The surface this nanobody covered was formed by two helical stretches and an adjoining loop, with a small hydrophobic patch set among charged and polar side chains. It belonged to a polysaccharide biosynthesis domain-containing protein from Neoptera. Every structure and change in binding described here was computed, not measured.

The target sequence was: MKILCSVDPKHLKLTPHDDLIYKSFREVFPNLSIAKLNEDEMKSPEGKNKWRPFCEQFKDIIEDYSMGTLLRADCTDEYSEQNSILATRIQFYAIELARNREGLNDLIRQKFKPKKLTKNS

The starting nanobody was: QVQLAESGGGLVQAGGSLRLSCAASGRTSSILNMGWFRQAPGKERDFVAGIIVRVGATYYADSVKGRFTITRDNYKNTLYLQMDSLKPEDTAVYYCKGLDVRGSDGYVIDVWGQGTLVTVSS

Here is the predicted structure of the unmutated complex.
């Protein structure tokens, strides 16, 4: 298997609907800072009231949209107990697509690319 | 509340075309998505095509991609489904759906039309 590569994060596909997810995300959250996420803001009543309608738009589009998954809070570091937020899968896709397309994951991929095994959860 | 009313169904021969319409009325500014679903006899209701209203982005089931086109007229609050190259397998009741934001707490509900029958004969 030759998956190793040096794939540019801006071109990684996460779903068949990545463009739709990214466009919708930045329309709803044009200025949300995604390099370091604030879990308390995301999980606050105000945050949930904004995230809920966004996420529900994908109920008929992304089969696993509401499943729980882990999302790095700081995109410059690997997953760890201190750098993980429990989120829905559509939140993960939206934020990671935006991180990839906006160049925020470029540094971490260069740091960890060939020298290390991925860290297990 | 939002109400949806479909029209344009009918009988058509394979290879033919139909255009379905879905007029939205009431408080339509709260609609996030609109889409078309269909239900053949004895089957579950399946997704056909949708549009995210605010960005105008469209998405399609694989079985209709390239043959069906969804559009929306923002001024008339009317959703259309242009169905070309129809096959007998497209025979179904077609339903318009809106995803509507209910109140200030961000909860959403599905709003459905009554359906319109499309029959494609061989």
């Amino acid at each position: 298997m030759k998956i190793l590569c040096s794939v540019d994060p801006k071109h990684l596909k996460l779903t068949p609907h990545d463009d739709l997810i990214y466009k919708s995300f930045r329309e709803v959250f044009p200025n949300l800072s995604i390099a370091k996420l604030n879990e308390d803001e995301m999980k606050s009543p105000e945050g949930k009231n904004k995230w809920r309608p966004f996420c529900e738009q994908f109920k008929d589009i992304i089969e696993d949209y509401s499943m729980g998954t882990l999302l790095r809070a700081d995109c410059t570091d690997e997953y760890s107990e201190q750098n993980s937020i429990l989120a829905t899968r559509i939140q993960f896709y939206a934020i990671e697509l935006a991180r990839n397309r906006e160049g925020l994951n470029d540094l971490i991929r260069q740091k960890f690319k060939p020298k290390k095994l991925t860290k297990n959860s | 509340q939002v109400q949806l009313a479909e029209s344009g169904g009918g009988l058509v021969q394979a290879g033919g075309s139909l255009r379905l319409s879905c007029a939205a009325s009431g408080r339509t500014s709260s609609i996030l998505n609109m889409g078309w679903f269909r239900q053949a006899p004895g089957k579950e209701r399946d997704f056909v095509a949708g549009i995210i209203v605010r960005v105008g982005a469209t998405y399609y089931a694989d079985s209709v991609k390239g043959r069906f086109t969804i559009t929306r007229d923002n001024y008339k609050n009317t959703l259309y489904l242009q169905m070309d190259s129809l096959k007998p397998e497209d025979t179904a009741v077609y339903y318009c759906k809106g995803l509507d934001v209910r109140g200030s707490d961000g909860y959403v509900i599905d709003v459905w039309g009554q359906g319109t029958l499309v029959t494609v004969s061989s």

I'll number each chain sequentially, without an antibody scheme. The binder's CDR2 lay over the target's Leu20, Phe58 and Ile61 and reached Lys23 and Glu27. CDR1 met the target's Pro53 and Gln57, while CDR3 followed the stretch from Arg52 to Asp60. Each step mutated the best binder so far, the incumbent.

We began with Tyr59Ile and Gly106Leu, and predicted association was strongly disfavored relative to the starting design. The binder's Tyr59 had rested on the target's Leu20 and Ile61, while Gly106 in CDR3 only grazed the surface. The variant could not be placed reliably, and either the lost ring or the bulkier loop might have been responsible.

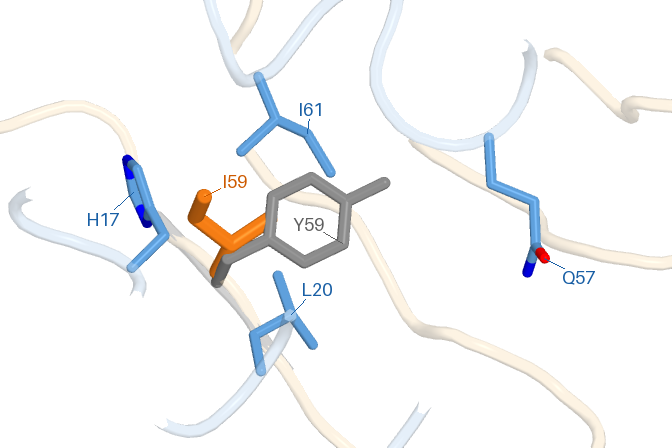
Tyr59Ile laid onto the earlier pose, with the old side chain gray, the new one orange and the target's Leu20 and Ile61 blue. Here and below, any dashes link polar atoms that lie close in one sampled model; the text counts only contacts that most of the models share.

Next came Tyr59Leu with Gly106Pro, which I'd call a heavy loser for predicted binding. No dependable pose emerged. Leucine may cover the hydrophobic patch less well than tyrosine, but proline also restricts the backbone where glycine leaves it free, so the causes stayed entangled.

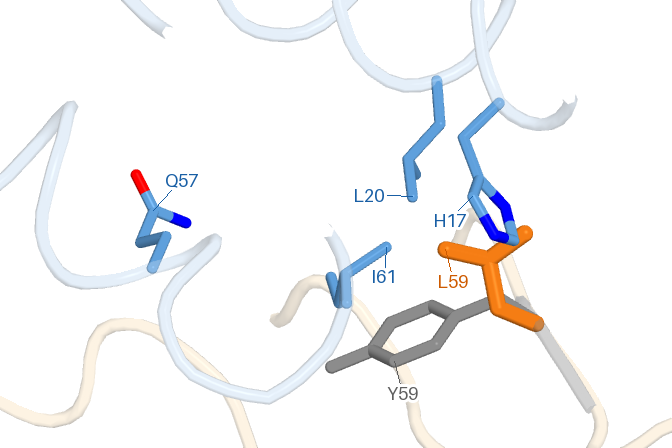
Tyr59Leu laid onto the earlier pose, beside the target's Leu20 and Ile61.

Carrying Lys97Phe, the binder formed a far weaker predicted interaction than the incumbent. Its Lys97, in CDR3, had made a salt bridge with the target's Asp60, despite sitting near the target's Lys59. Phenylalanine left no convincing pose, suggesting that the bridge was worth more than relief from the like charge.

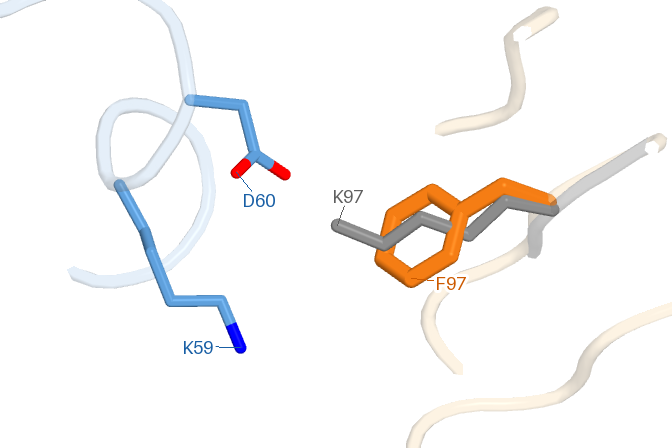
Lys97Phe laid onto the earlier pose, near the target's Lys59 and Asp60.

Against the incumbent, the variant with Asp105Asn and Gly106Leu lost badly on predicted affinity. The binder's Asp105 had hydrogen-bonded through its backbone to the target's Arg52; now the docking was uncertain. Since asparagine can offer the same backbone bond, the loss of glycine looked the likelier cause.

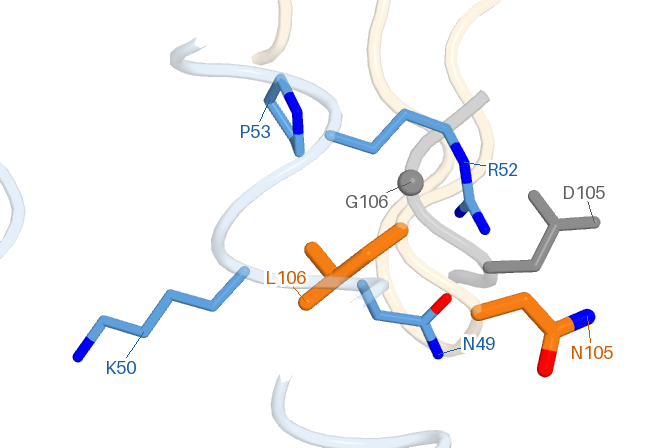
Asp105Asn and Gly106Leu, with the target's Asn49, Lys50, Arg52 and Pro53.

Leu99His was predicted to make a much looser binder. Leucine at this CDR3 position had nestled against the target's Glu56 and Gln57, whereas histidine gave no trustworthy arrangement. Even polar side chains have nonpolar stems, and these probably suited an aliphatic neighbor better than a polar ring.

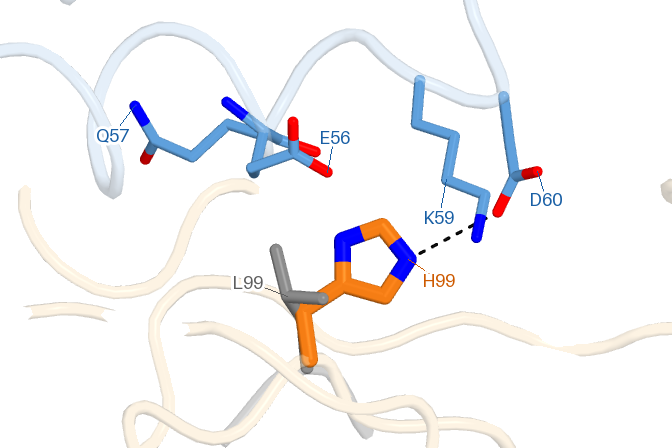
Leu99His, with the target's Glu56, Gln57, Lys59 and Asp60.

With Arg54Lys and Tyr59Ile, computed association was heavily disfavored. The binder's Arg54 had leaned on the target's Glu27, and the variant found no reliable placement. Lysine kept the charge, so I suspected the missing tyrosine, though that mutation was never tried alone.

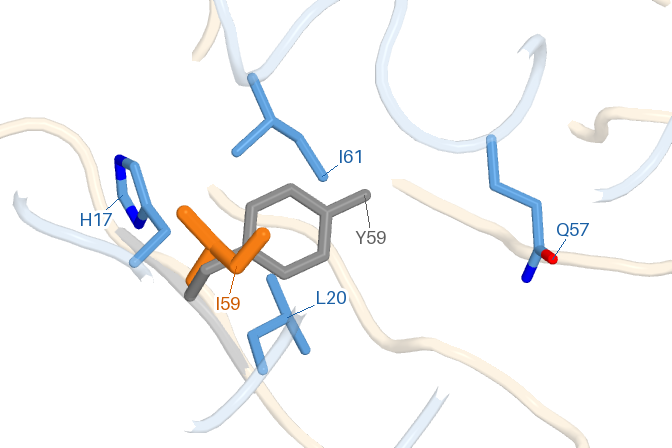
Tyr59Ile laid onto the earlier pose, among the target's His17, Leu20, Gln57 and Ile61.

I'd call the next step, Val55Ile, a winner for predicted binding. In CDR2, valine had touched the target's Lys23 and Glu27; isoleucine kept both and reached Ser24 as well. Its extra carbon apparently filled space along the helix while preserving the branched, nonpolar character. This variant became the incumbent.

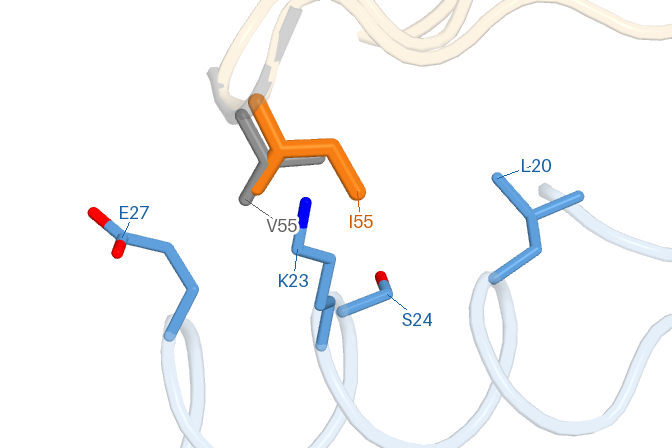
Val55Ile, with the target's Leu20, Lys23, Ser24 and Glu27.

With Ser104Pro, the binder's modelled interaction roughly matched the incumbent's. Serine and proline alike only brushed the target's Asn49, so this part of CDR3 seemed to have little at stake. Serine stayed.

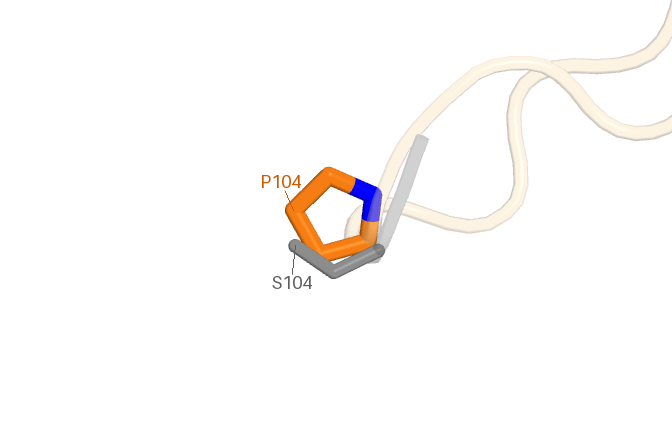
Ser104Pro, with no target residue near enough to draw.

The variant pairing Ala57Met with Ser104Asp won on predicted affinity. The binder's Ala57, in CDR2, had scarcely reached the target's Leu20, but the long, flexible methionine lay against Asp19, Leu20 and Lys23. The new aspartate still only skimmed the target's Asn49. The added packing offered a plausible explanation, although neither mutation was isolated. Both were carried forward.

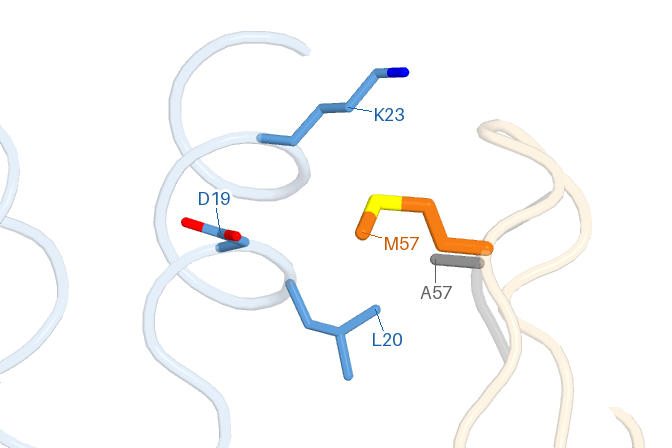
Ala57Met, with the target's Asp19, Leu20 and Lys23.

Asp104Tyr was expected to leave the binder neither tighter nor looser. Tyrosine made as little contact with the target's Asn49 as aspartate had, suggesting that neither charge nor size mattered much here. The incumbent kept its aspartate.

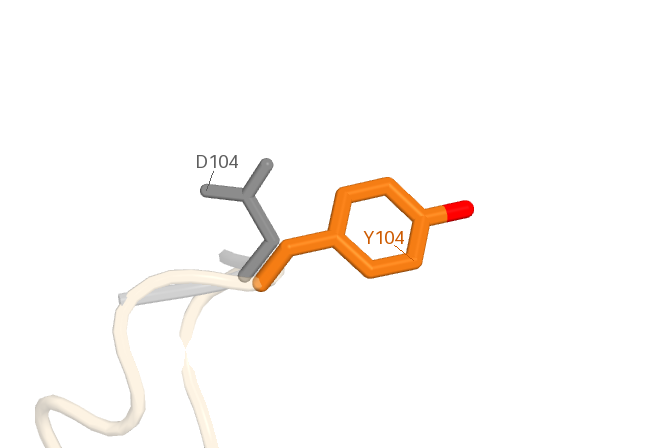
Asp104Tyr, with no target residue within drawing distance.

For the binder carrying Leu99Phe and Gly106Pro, predicted association was sharply disfavored. The leucine's fit against the target's Glu56 and Gln57 gave way to an unresolved pose. A bulky ring could have crowded that helix, or proline could have distorted CDR3; this step could not distinguish them.

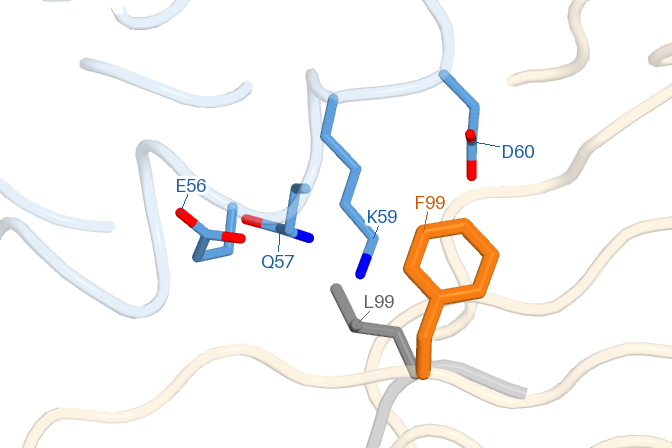
Leu99Phe laid onto the earlier pose, beside the target's Glu56 and Gln57.

I'd call Ile55Lys with Tyr107Gly a loser by a wide margin in predicted binding. The binder's Ile55 had covered the target's Lys23, Ser24 and Glu27, while its Tyr107 lightly touched the target's Arg52. No credible complex remained. The new lysine might have been repelled by Lys23 despite the nearby glutamate, and glycine might have loosened CDR3.

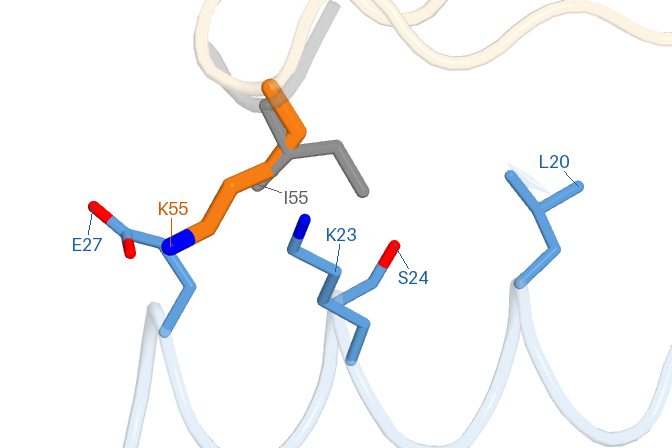
Ile55Lys laid onto the earlier pose, near the target's Lys23, Ser24 and Glu27.

Carrying Ile55Phe and Asp105Tyr, the binder had a much weaker computed interaction. Large rings replaced both the isoleucine lying along the target's helix and the aspartate whose backbone bonded to the target's Arg52. Either might have been too bulky, but without a dependable pose the contacts could not say.

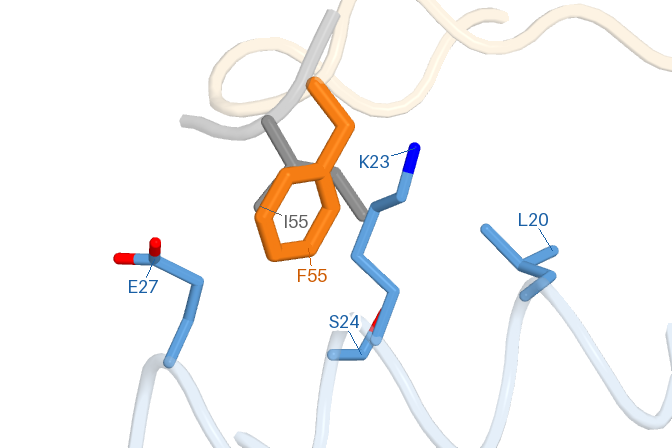
Ile55Phe, with the target's Leu20, Lys23, Ser24 and Glu27.

Against the incumbent, Ile52Phe won on predicted affinity. By then the binder's Ile52, in CDR2, was resting only on the target's Leu20. Phenylalanine kept that contact and added Ser24, Gln57, Phe58 and Ile61, spanning both helical stretches. The binder's Asn33 lost its hydrogen bond to the side chain of the target's Gln57, but fuller coverage of the hydrophobic patch seemingly outweighed that. The mutation joined the incumbent.

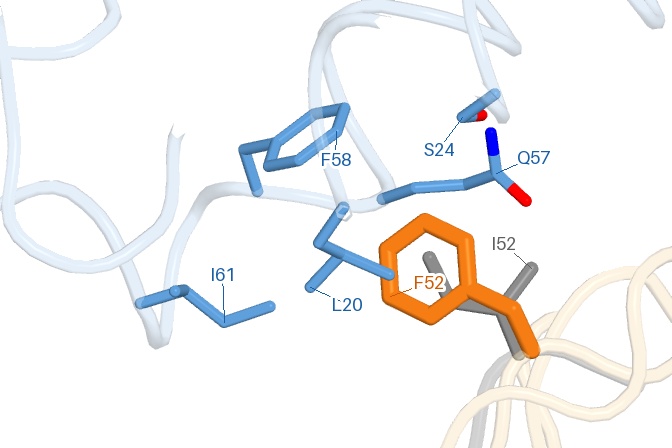
Ile52Phe, with the target's Leu20, Ser24, Gln57, Phe58 and Ile61.

Tyr107Leu left predicted binding about as tight as before. This CDR3 tyrosine had lain against the target's Arg52 in the incumbent, and leucine hardly reached it, so the ring's contact probably contributed little. Tyrosine was retained.

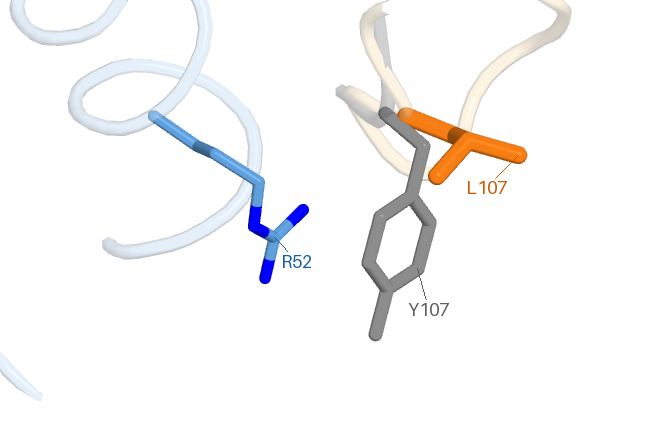
Tyr107Leu, beside the target's Arg52.

With Leu32Glu and Tyr107Phe, modelled association was strongly disfavored. In CDR1, Leu32 had sat against the target's Pro53 and Gln57; glutamate merely grazed Gln57, and the binder's Asn33 lost its hydrogen bond to that residue's backbone. Phenylalanine made scant contact with the target's Arg52. The binder gained packing from Val101 to Pro53 and a backbone hydrogen bond from Gly106 to Arg52, but these did not compensate. Because position 107 had tolerated leucine, I suspected the charge placed in a nonpolar contact.

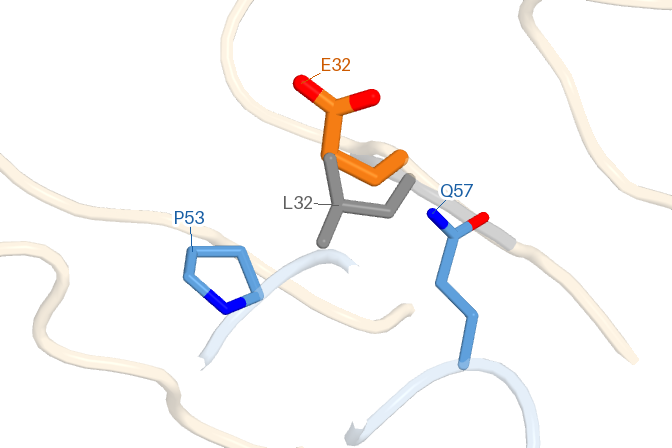
Leu32Glu, with the target's Pro53 and Gln57.

I'd call Asp105Asn, on its own, neutral for predicted binding. The backbone hydrogen bond to the target's Arg52 survived, and aspartate stayed in the incumbent. This pointed toward Gly106Leu as the trouble in their earlier pairing, although the surrounding binder had since changed.

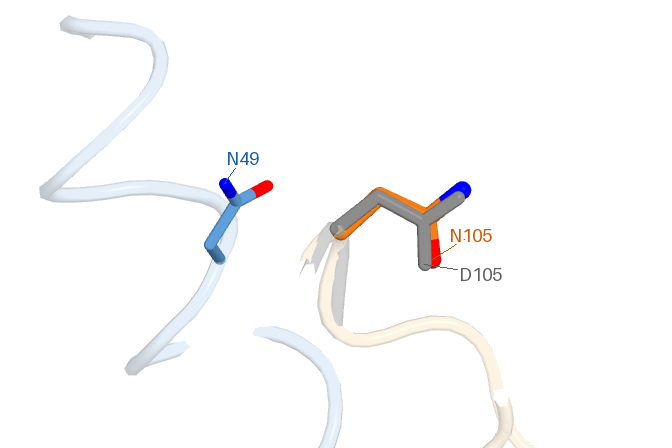
Asp105Asn, near the target's Asn49.

Carrying Ile55Leu, the binder formed a predicted interaction on par with the incumbent's. Leucine touched the target's Lys23, Ser24 and Glu27 just as isoleucine had, suggesting that aliphatic size mattered more than the branch point. Isoleucine stayed.

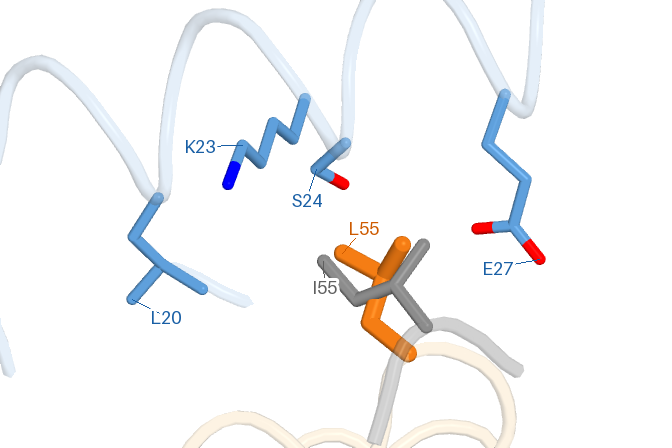
Ile55Leu, with the target's Leu20, Lys23, Ser24 and Glu27.

The best design overall carried Ile52Phe, Val55Ile, Ala57Met and Ser104Asp. It was predicted to bind far better than the start, with a confidently modelled interface.

Its sequence was: QVQLAESGGGLVQAGGSLRLSCAASGRTSSILNMGWFRQAPGKERDFVAGIFVRIGMTYYADSVKGRFTITRDNYKNTLYLQMDSLKPEDTAVYYCKGLDVRGDDGYVIDVWGQGTLVTVSS

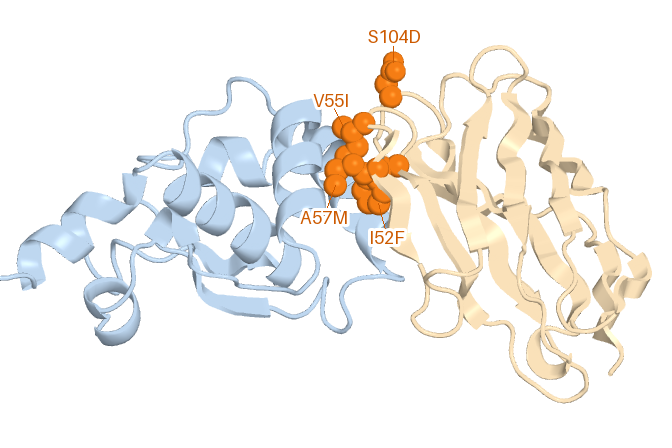
The whole final complex, with the target pale blue, the binder pale orange and the side chains that differ from the start as orange spheres.

So what did this target want? The predictions favored fuller nonpolar packing from the binder's CDR2: phenylalanine at 52 over the hydrophobic patch, isoleucine or leucine at 55 along the helix, and probably methionine at 57. They also favored keeping the binder's Lys97 opposite the target's Asp60, and its Leu99 against the target's Glu56 and Gln57. The case for keeping the binder's Leu32, Tyr59 and Gly106 rested only on paired mutations, and the salt bridge from its Asp110 to the target's Lys59 persisted untested.

Binder position 104 tolerated varied side chains, while 105 accepted asparagine and 107 accepted leucine without a predicted gain. The changes to avoid, by these predictions, were trading the positive charge at 97 for an aromatic ring, putting a ring at 99 and, less certainly, adding a charge at 32, removing the ring at 59 or replacing the glycine at 106.